Target, an ADF-H domain-containing protein from Coemansia: MACNLSDSQIAEAYSQVLSNDGIDWMVIGYGSTRDRLSLYASGDGGVTEMALHVPDEVVFCFISFEGSRVLVTHVAEKISGVQRARGLAHQKEVAGFFNHHDVTVNTAKPSELTPTMLRDKTRHLAIKKSK

Starting nanobody binder, numbered sequentially along its chain: QVQLQESGGGLVQAGGSLRLSCAASGRISTIATIGWFRQAPGKEREFVAAIRWRSGSTKYVDSVKGRFTISRDNSKNTVYLEMNSLKPEDTAVYYCGASNISRLSSASERRYNYWGQGTQVTVSS

Predicted complex (target, then binder):
């Protein structure tokens, strides 16, 4: 099962997050489509701001956090088994597109997206990069 | 797929007050910033104020600081511009715009993808 990542806004935002060019996070989602991802939002307010832009849907997030790049697969708790399976089936293709990520994280609630959680997931990488 | 509707404009005497509303509908999940701009006859559209849709952080042009307040009501998907101590030079058509980029560092209208129809504010001396 394939997804469509051809929206140029996705590639543009990805490049900007990677290079710290004015934004540090982005969120992509399906909108009303089954297999086409589009850019929902991006910004410069870190994980706390990004979490506020994670709707009750299946979305993928990419964030630069303390020198690490984190790819998030978010599947809201209320999402049906079919929609959940579709999103998880696309996860590998999305990870291939966001090929410069250091760690992947799965979430079900926006409240899980915190600096503490990301720091815990990236602590080893942050120590390595500082040396 | 985002629609914006301004309301609340009108005629007011100098020193008076108005509150503008910007009601958003459609794909609300893609709104990250709402901004107010204004355009006087013969002039370019200029930035007035902006607010991050989710966090509520704000930015103002210097000429309106202390007089104008931008705020949001997430339950109504509406942003307000409360304008106090109005001056004749505040006379303009006021537009609200929406962006999917949550960044206040640039006041450029080119960052905004969706616009309302505008509401006239006229301040008489």
């Amino acid at each position: 099962m394939a997804c469509n990542l051809s929206d140029s806004q996705i590639a543009e935002a990805y490049s900007q997050v990677l290079s710290n060019d004015g934004i540090d996070w982005m969120v992509i989602g399906y909108g009303s489509t089954r297999d086409r991802l589009s850019l929902y939002a991006s910004g410069d307010g870190g994980v706390t701001e990004m979490a506020l832009h994670v709707p009750d849907e299946v979305v993928f997030c990419f964030i630069s956090f303390e020198g690490s790049r984190v790819l998030v697969t978010h599947v809201a708790e209320k999402i049906s088994g079919v929609q959940r399976a579709r999103g998880l089936a696309h996860q590998k293709e999305v990870a291939g597109f966001f090929n410069h990520h250091d760690v992947t994280v799965n979430t079900a609630k926006p409240s899980e997206l915190t600096p503490t959680m990301l720091r815990d997931k990236t602590r080893h990488l942050a120590i390595k990069k500082s040396k | 797929q985002v629609q914006l509707q301004e309301s609340g404009g009108g005629l007011v005497q100098a020193g008076g007050s108005l509150r503008l509303s910007c009601a958003a509908s459609g794909r609300i999940s893609t709104i990250a910033t709402i901004g107010w701009f204004r355009q006087a006859p013969g002039k370019e559209r200029e930035f007035v104020a902006a607010i991050r849709w989710r966090s509520g952080s704000t930015k103002y042009v210097d000429s309106v600081k202390g007089r104008f307040t931008i705020s949001r009501d997430n339950s109504k998907n509406t942003v307000y511009l409360e304008m106090n101590s109005l001056k004749p030079e505040d006379t303009a058509v006021y537009y609200c715009g929406a962006s999917n980029i949550s960044r206040l560092s640039s006041a450029s209208e080119r960052r905004y993808n969706y616009w309302g129809q505008g509401t006239q504010v006229t301040v008489s001396s």

Every structure and binding effect described here is computed rather than measured.

## Mutant 1: R52L

The binder's Arg52, in CDR2, forms salt bridges with the target's Asp44 and Glu49. With R52L, predicted affinity falls. Leucine only grazes Glu49, and the binder's Ser102 loses its backbone hydrogen bond to Asp44. This acidic patch probably needs a positive partner.

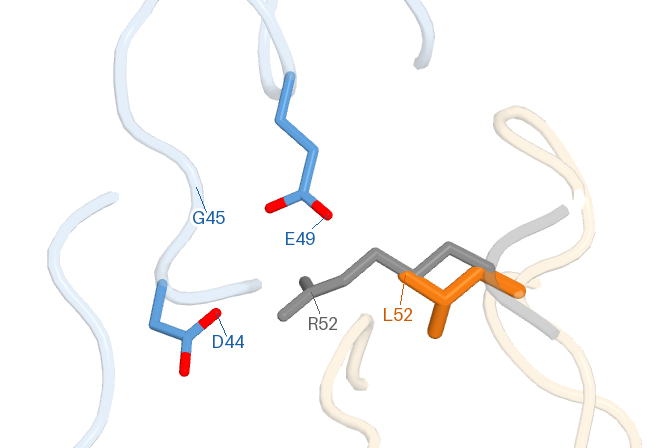
R52L beside the target's Asp44 and Glu49, with the old side chain gray, the new one orange and target residues blue. Dashes in these pictures mark polar contacts in a single prediction; only those that persist from model to model count as bonds in the text.

## Mutant 2: R103N

R103N replaces a CDR3 arginine that hydrogen-bonds to the backbone of the target's Gly22 and rests against Gly22 and Asp44. The mutant is far less likely to bind, by the model, and has no reliable placement. Short, polar asparagine may be unable to replace the contacts of arginine's long side chain.

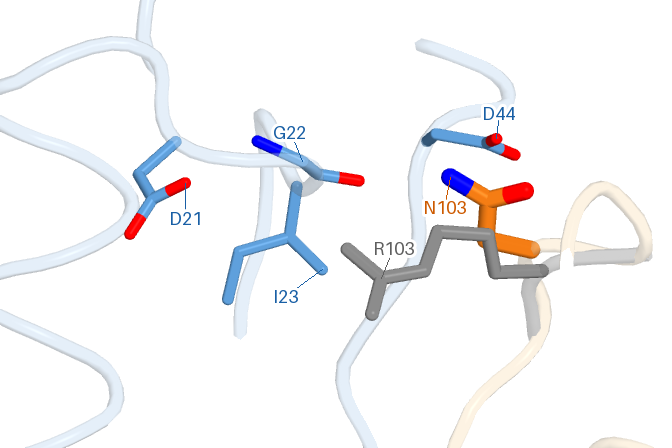
R103N, overlaid on the earlier pose, near the target's Gly22 and Asp44.

## Mutant 3: I31Q

In CDR1, Ile31 just brushes the target's His53. Changing it to glutamine brings a large predicted loss, and the model finds no convincing complex. So faint an original contact does not explain the result.

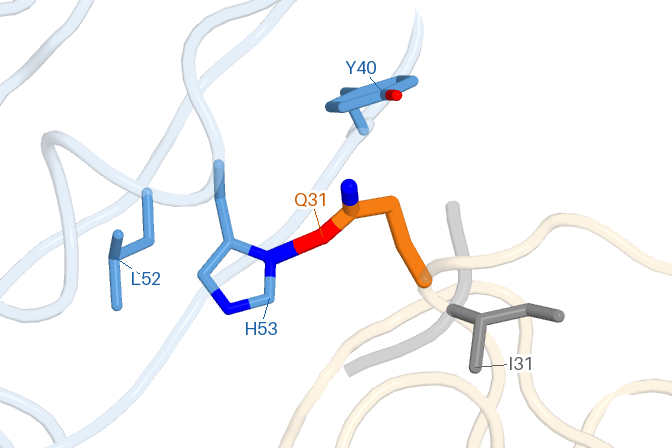
I31Q near the target's Tyr40, Leu52 and His53.

## Mutant 4: S29F, A32G, I101T, S102A

In CDR1, Ser29 has no lasting contact, while Ala32 skims the target's Ser42 and His53. In CDR3, Ile101 grazes the target's Ile23 and Ser42; Ser102 pairs its backbone with those of Ser42 and Asp44 and hydrogen-bonds to Glu49. With all four replaced, the mutant ranks higher and becomes the working design.

Phe29 lies against the target's Tyr40 and Pro55, and its backbone hydrogen-bonds to His53. Gly32 still skims His53, Thr101 hydrogen-bonds to Ser42, and Ala102 keeps only the Ser42 pairing. The binder's Arg27 gains a hydrogen bond to Tyr40 and a salt bridge to Glu57, while its Arg54 and Arg103 lose contact with His53 and Asp44, respectively. Closer CDR1 engagement plausibly outweighs the losses, but no single change can be credited.

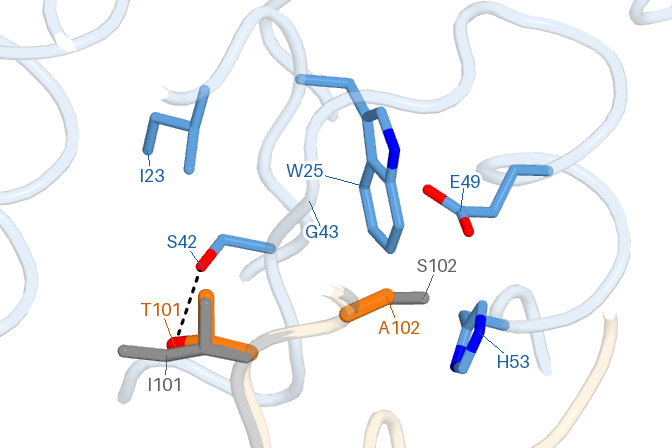
S102A and I101T near the target's Ile23, Ser42 and Glu49.

## Mutant 5: R52K, N100V, A102L, R103N

These changes affect the binder's salt-bridging Arg52, its Asn100 and Ala102, both backbone-paired with the target's Ser42, and its Arg103, which contacts the target's Gly22. Predicted affinity falls steeply, with no dependable pose. R103N was already damaging alone, so the other changes cannot be judged.

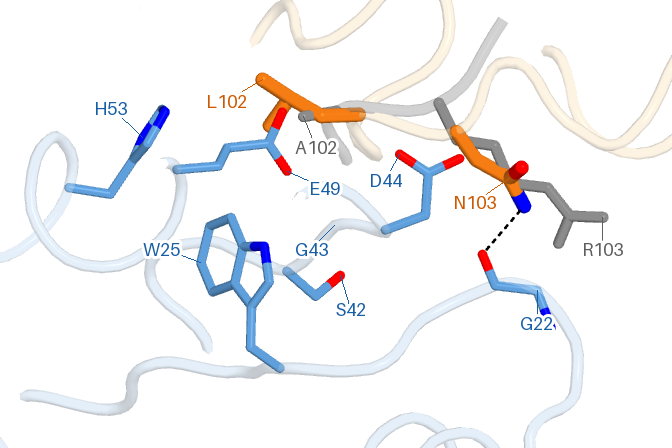
A102L and R103N near the target's Gly22, Ser42 and Asp44.

## Mutant 6: T101F

T101F replaces the binder threonine that hydrogen-bonds to the target's Ser42. The result is a poorer predicted binder. Phenylalanine leans on the target's Ile23, and the binder's Arg103 regains contact with Asp44, but the hydrogen bond is gone. The ring may be too bulky beside the paired backbones.

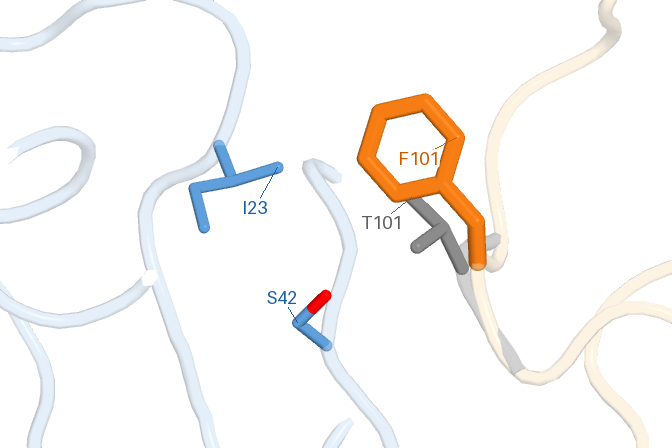
T101F beside the target's Ile23 and Ser42.

## Mutant 7: T30W, N100Y, A102T, R103K

The binder's Thr30 rests on the target's Tyr40, Asn100 and Ala102 pair with its Ser42, and Arg103 reaches its Gly22. Replacing them produces a large predicted loss and no trustworthy complex. Larger side chains might crowd the backbone pairing, though the cause is not isolated.

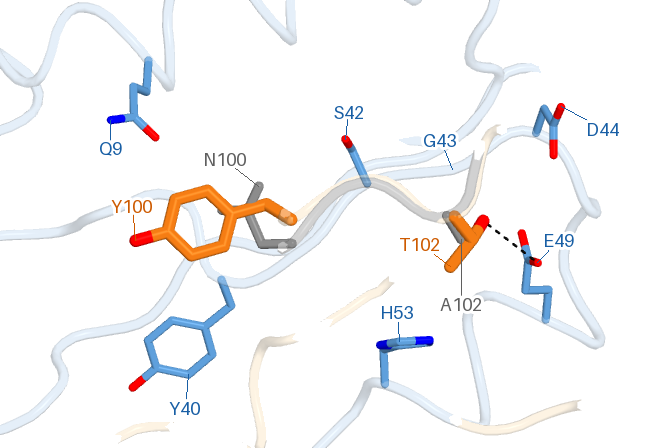
A102T and N100Y near the target's Tyr40, Ser42 and Glu49.

## Mutant 8: R27Y, R52Q, N100H, R103D

Here the binder exchanges Arg27, which contacts the target's Tyr40 and Glu57, along with Arg52 at the acidic patch, Asn100 at the target's Ser42 and Arg103 at its Gly22. The mutant ranks far lower and cannot be placed reliably. Trading away three positive charges and adding a negative one probably suits this acidic surface poorly.

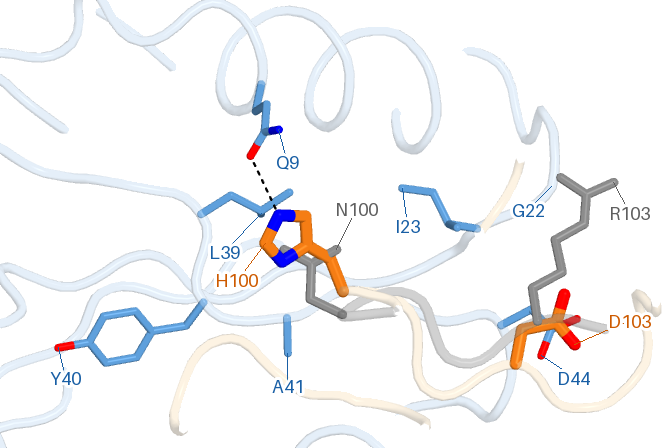
N100H and R103D near the target's Gly22, Tyr40 and Asp44.

## Mutant 9: T30Y, I31F, R54K, A102Q

The binder's Thr30 contacts the target's Tyr40, Ile31 brushes its His53, and Ala102 pairs with its Ser42. Arg54, in CDR2, lies on the target's Leu52 and hydrogen-bonds to that residue's backbone. By the model, the mutant is much less likely to bind. No credible pose emerges; added bulk is a possible cause.

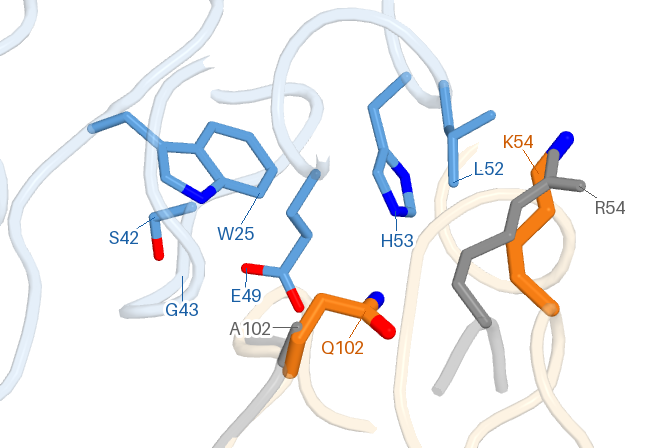
A102Q and R54K near the target's Ser42, Leu52 and His53.

## Mutant 10: G32L, N100S, A102G, R103P

The binder's Gly32 skims the target's His53, Asn100 and Ala102 pair with its Ser42, and Arg103 contacts its Gly22. These replacements give a predicted loss.

Leu32 nestles against the target's Trp25, Glu49 and His53, and Pro103 against Asp44. Ser100 and Gly102 preserve the Ser42 pairing, which requires only backbone atoms. However, the binder loses Arg27's salt bridge and the hydrogen bonds from Phe29 and Thr101, suggesting that the loops shift to fit the new residues.

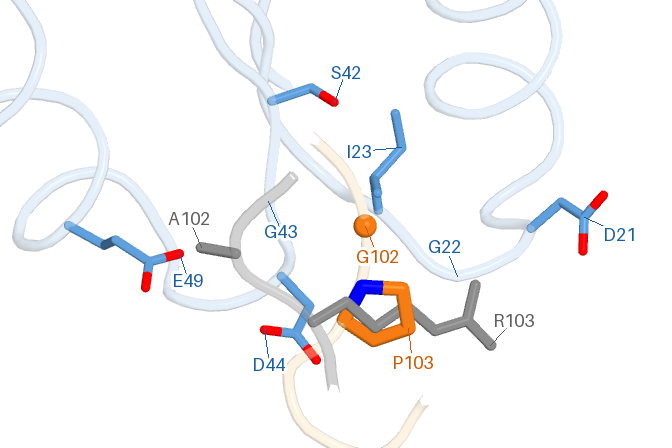
R103P and A102G near the target's Gly22, Ser42 and Asp44.

## Mutant 11: G32F

G32F puts an aromatic ring where the binder's glycine lightly touches the target's His53. Predicted affinity drops sharply, and no reliable pose remains. The space that admitted leucine may be too tight for a rigid ring.

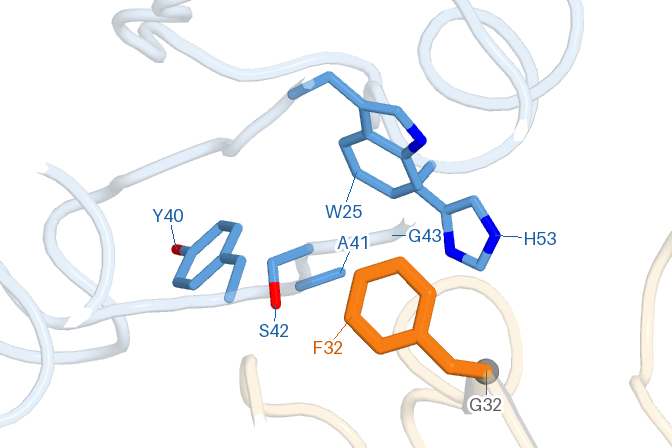
G32F, overlaid on the earlier pose, near the target's Trp25, Ser42 and His53.

## Mutant 12: T101I

T101I restores the starting residue in place of the threonine hydrogen-bonded to the target's Ser42. Predicted affinity is essentially unchanged, and the working design keeps Thr101. Isoleucine only grazes the target's Ile23 and Ser42. The hydrogen bond thus seems dispensable, and phenylalanine's cost more likely reflects its size.

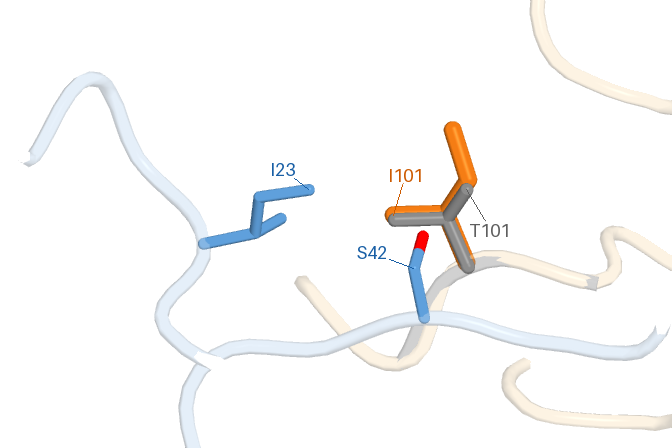
T101I beside the target's Ile23 and Ser42.

## Mutant 13: R52K

R52K alone exchanges the arginine that bridges to the target's Asp44 and Glu49. This is a predicted gain, and it is carried forward. Lysine keeps both salt bridges and also lies along Glu49, while the binder's Arg54 and Arg103 regain contact with His53 and Asp44, respectively. Its slimmer tip may supply the charge that leucine lacked while letting the loops settle closer.

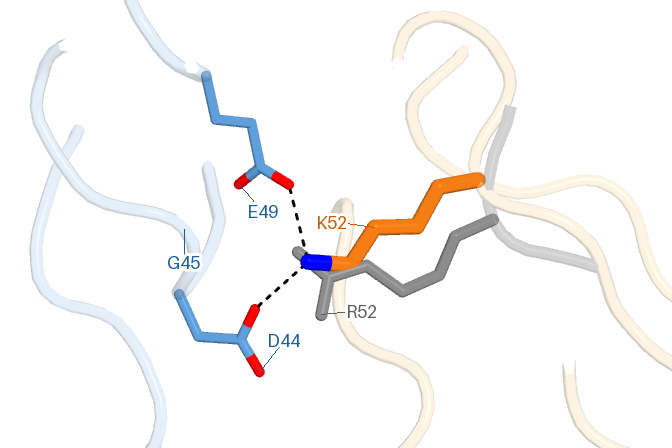
R52K beside the target's Asp44 and Glu49.

## Mutant 14: W53F

The binder's Trp53, in CDR2, has no persistent contact with the target. W53F yields a better predicted binder and joins the working design. Phenylalanine makes no lasting contact either, so the contacts leave this gain unexplained.

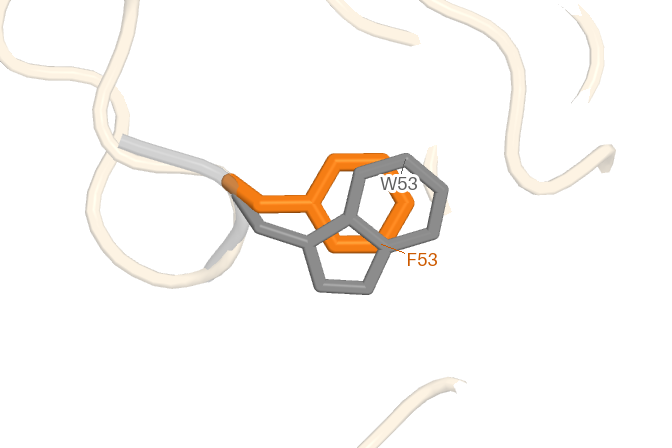
W53F, with no target residue close enough to draw.

## Mutant 15: G32E, K52S, R54Y, S55A

The binder's Gly32 skims the target's His53, Lys52 bridges to its acidic patch, Arg54 contacts its Leu52 and His53, and Ser55 brushes its Glu49 and Leu52. The mutant ranks much lower, without a dependable complex. Removing positive charges and adding glutamate near the acidic patch is a plausible combined cause.

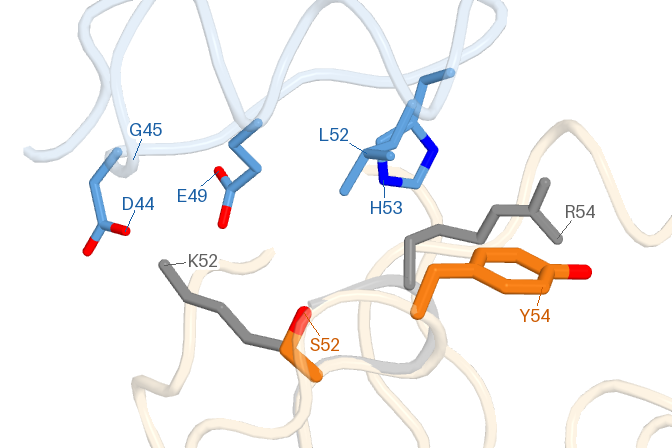
R54Y and K52S, overlaid on the earlier pose, near the target's Asp44, Glu49 and Leu52.

## Mutant 16: I31E

I31E puts a negative charge where the binder's isoleucine brushes the target's His53. Predicted affinity falls. Glutamate presses against and hydrogen-bonds to the target's Tyr40 and His53; the binder's Leu104 backbone gains a hydrogen bond to Asp44, and its Arg111 a salt bridge to Asp21. Yet the binder's Phe29 loses its hold on Tyr40 and His53, and Arg27 its hydrogen bond to Tyr40. Given the glutamine result, a long polar side chain here probably disturbs CDR1.

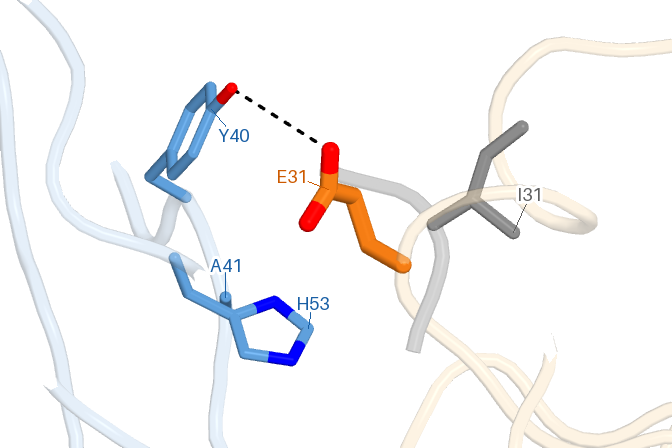
I31E beside the target's Tyr40 and His53.

## What the target wants

The best design is mutant 14, which carries S29F, A32G, R52K, W53F, I101T and S102A and ranks far above the start, with a confidently predicted interface.

Final sequence: QVQLQESGGGLVQAGGSLRLSCAASGRIFTIGTIGWFRQAPGKEREFVAAIKFRSGSTKYVDSVKGRFTISRDNSKNTVYLEMNSLKPEDTAVYYCGASNTARLSSASERRYNYWGQGTQVTVSS

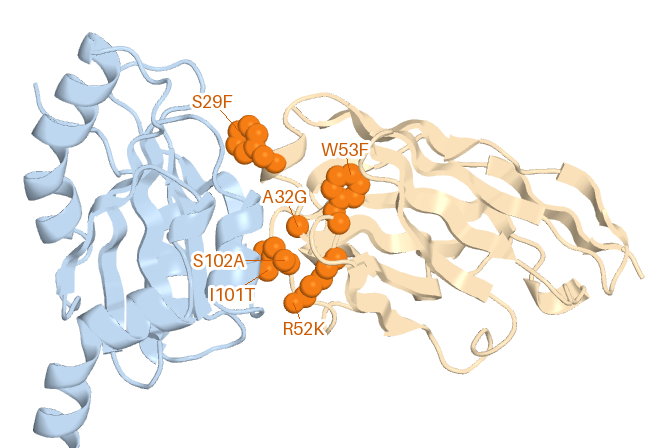
The final complex, with the target pale blue, the binder pale orange and the changed side chains as orange spheres.

The predictions favor a positive residue at binder position 52, lysine over arginine, facing the target's Asp44 and Glu49. They favor compact residues at CDR3 positions 100 to 102, where the backbone pairs with the target's Ser42 and Asp44, followed by Arg103 against its Gly22 and Asp44. Around the target's Tyr40, the preferred design places Arg27, Thr30 and an aromatic Phe29 that also reaches Pro55, while its Arg54 covers the target's Leu52 and His53. These last preferences were not tested singly.

Away from direct contact, the model prefers Phe53 to tryptophan. It advises against long polar residues in place of Ile31, phenylalanine at 32 or 101, asparagine at 103, and loss of the charge at 52.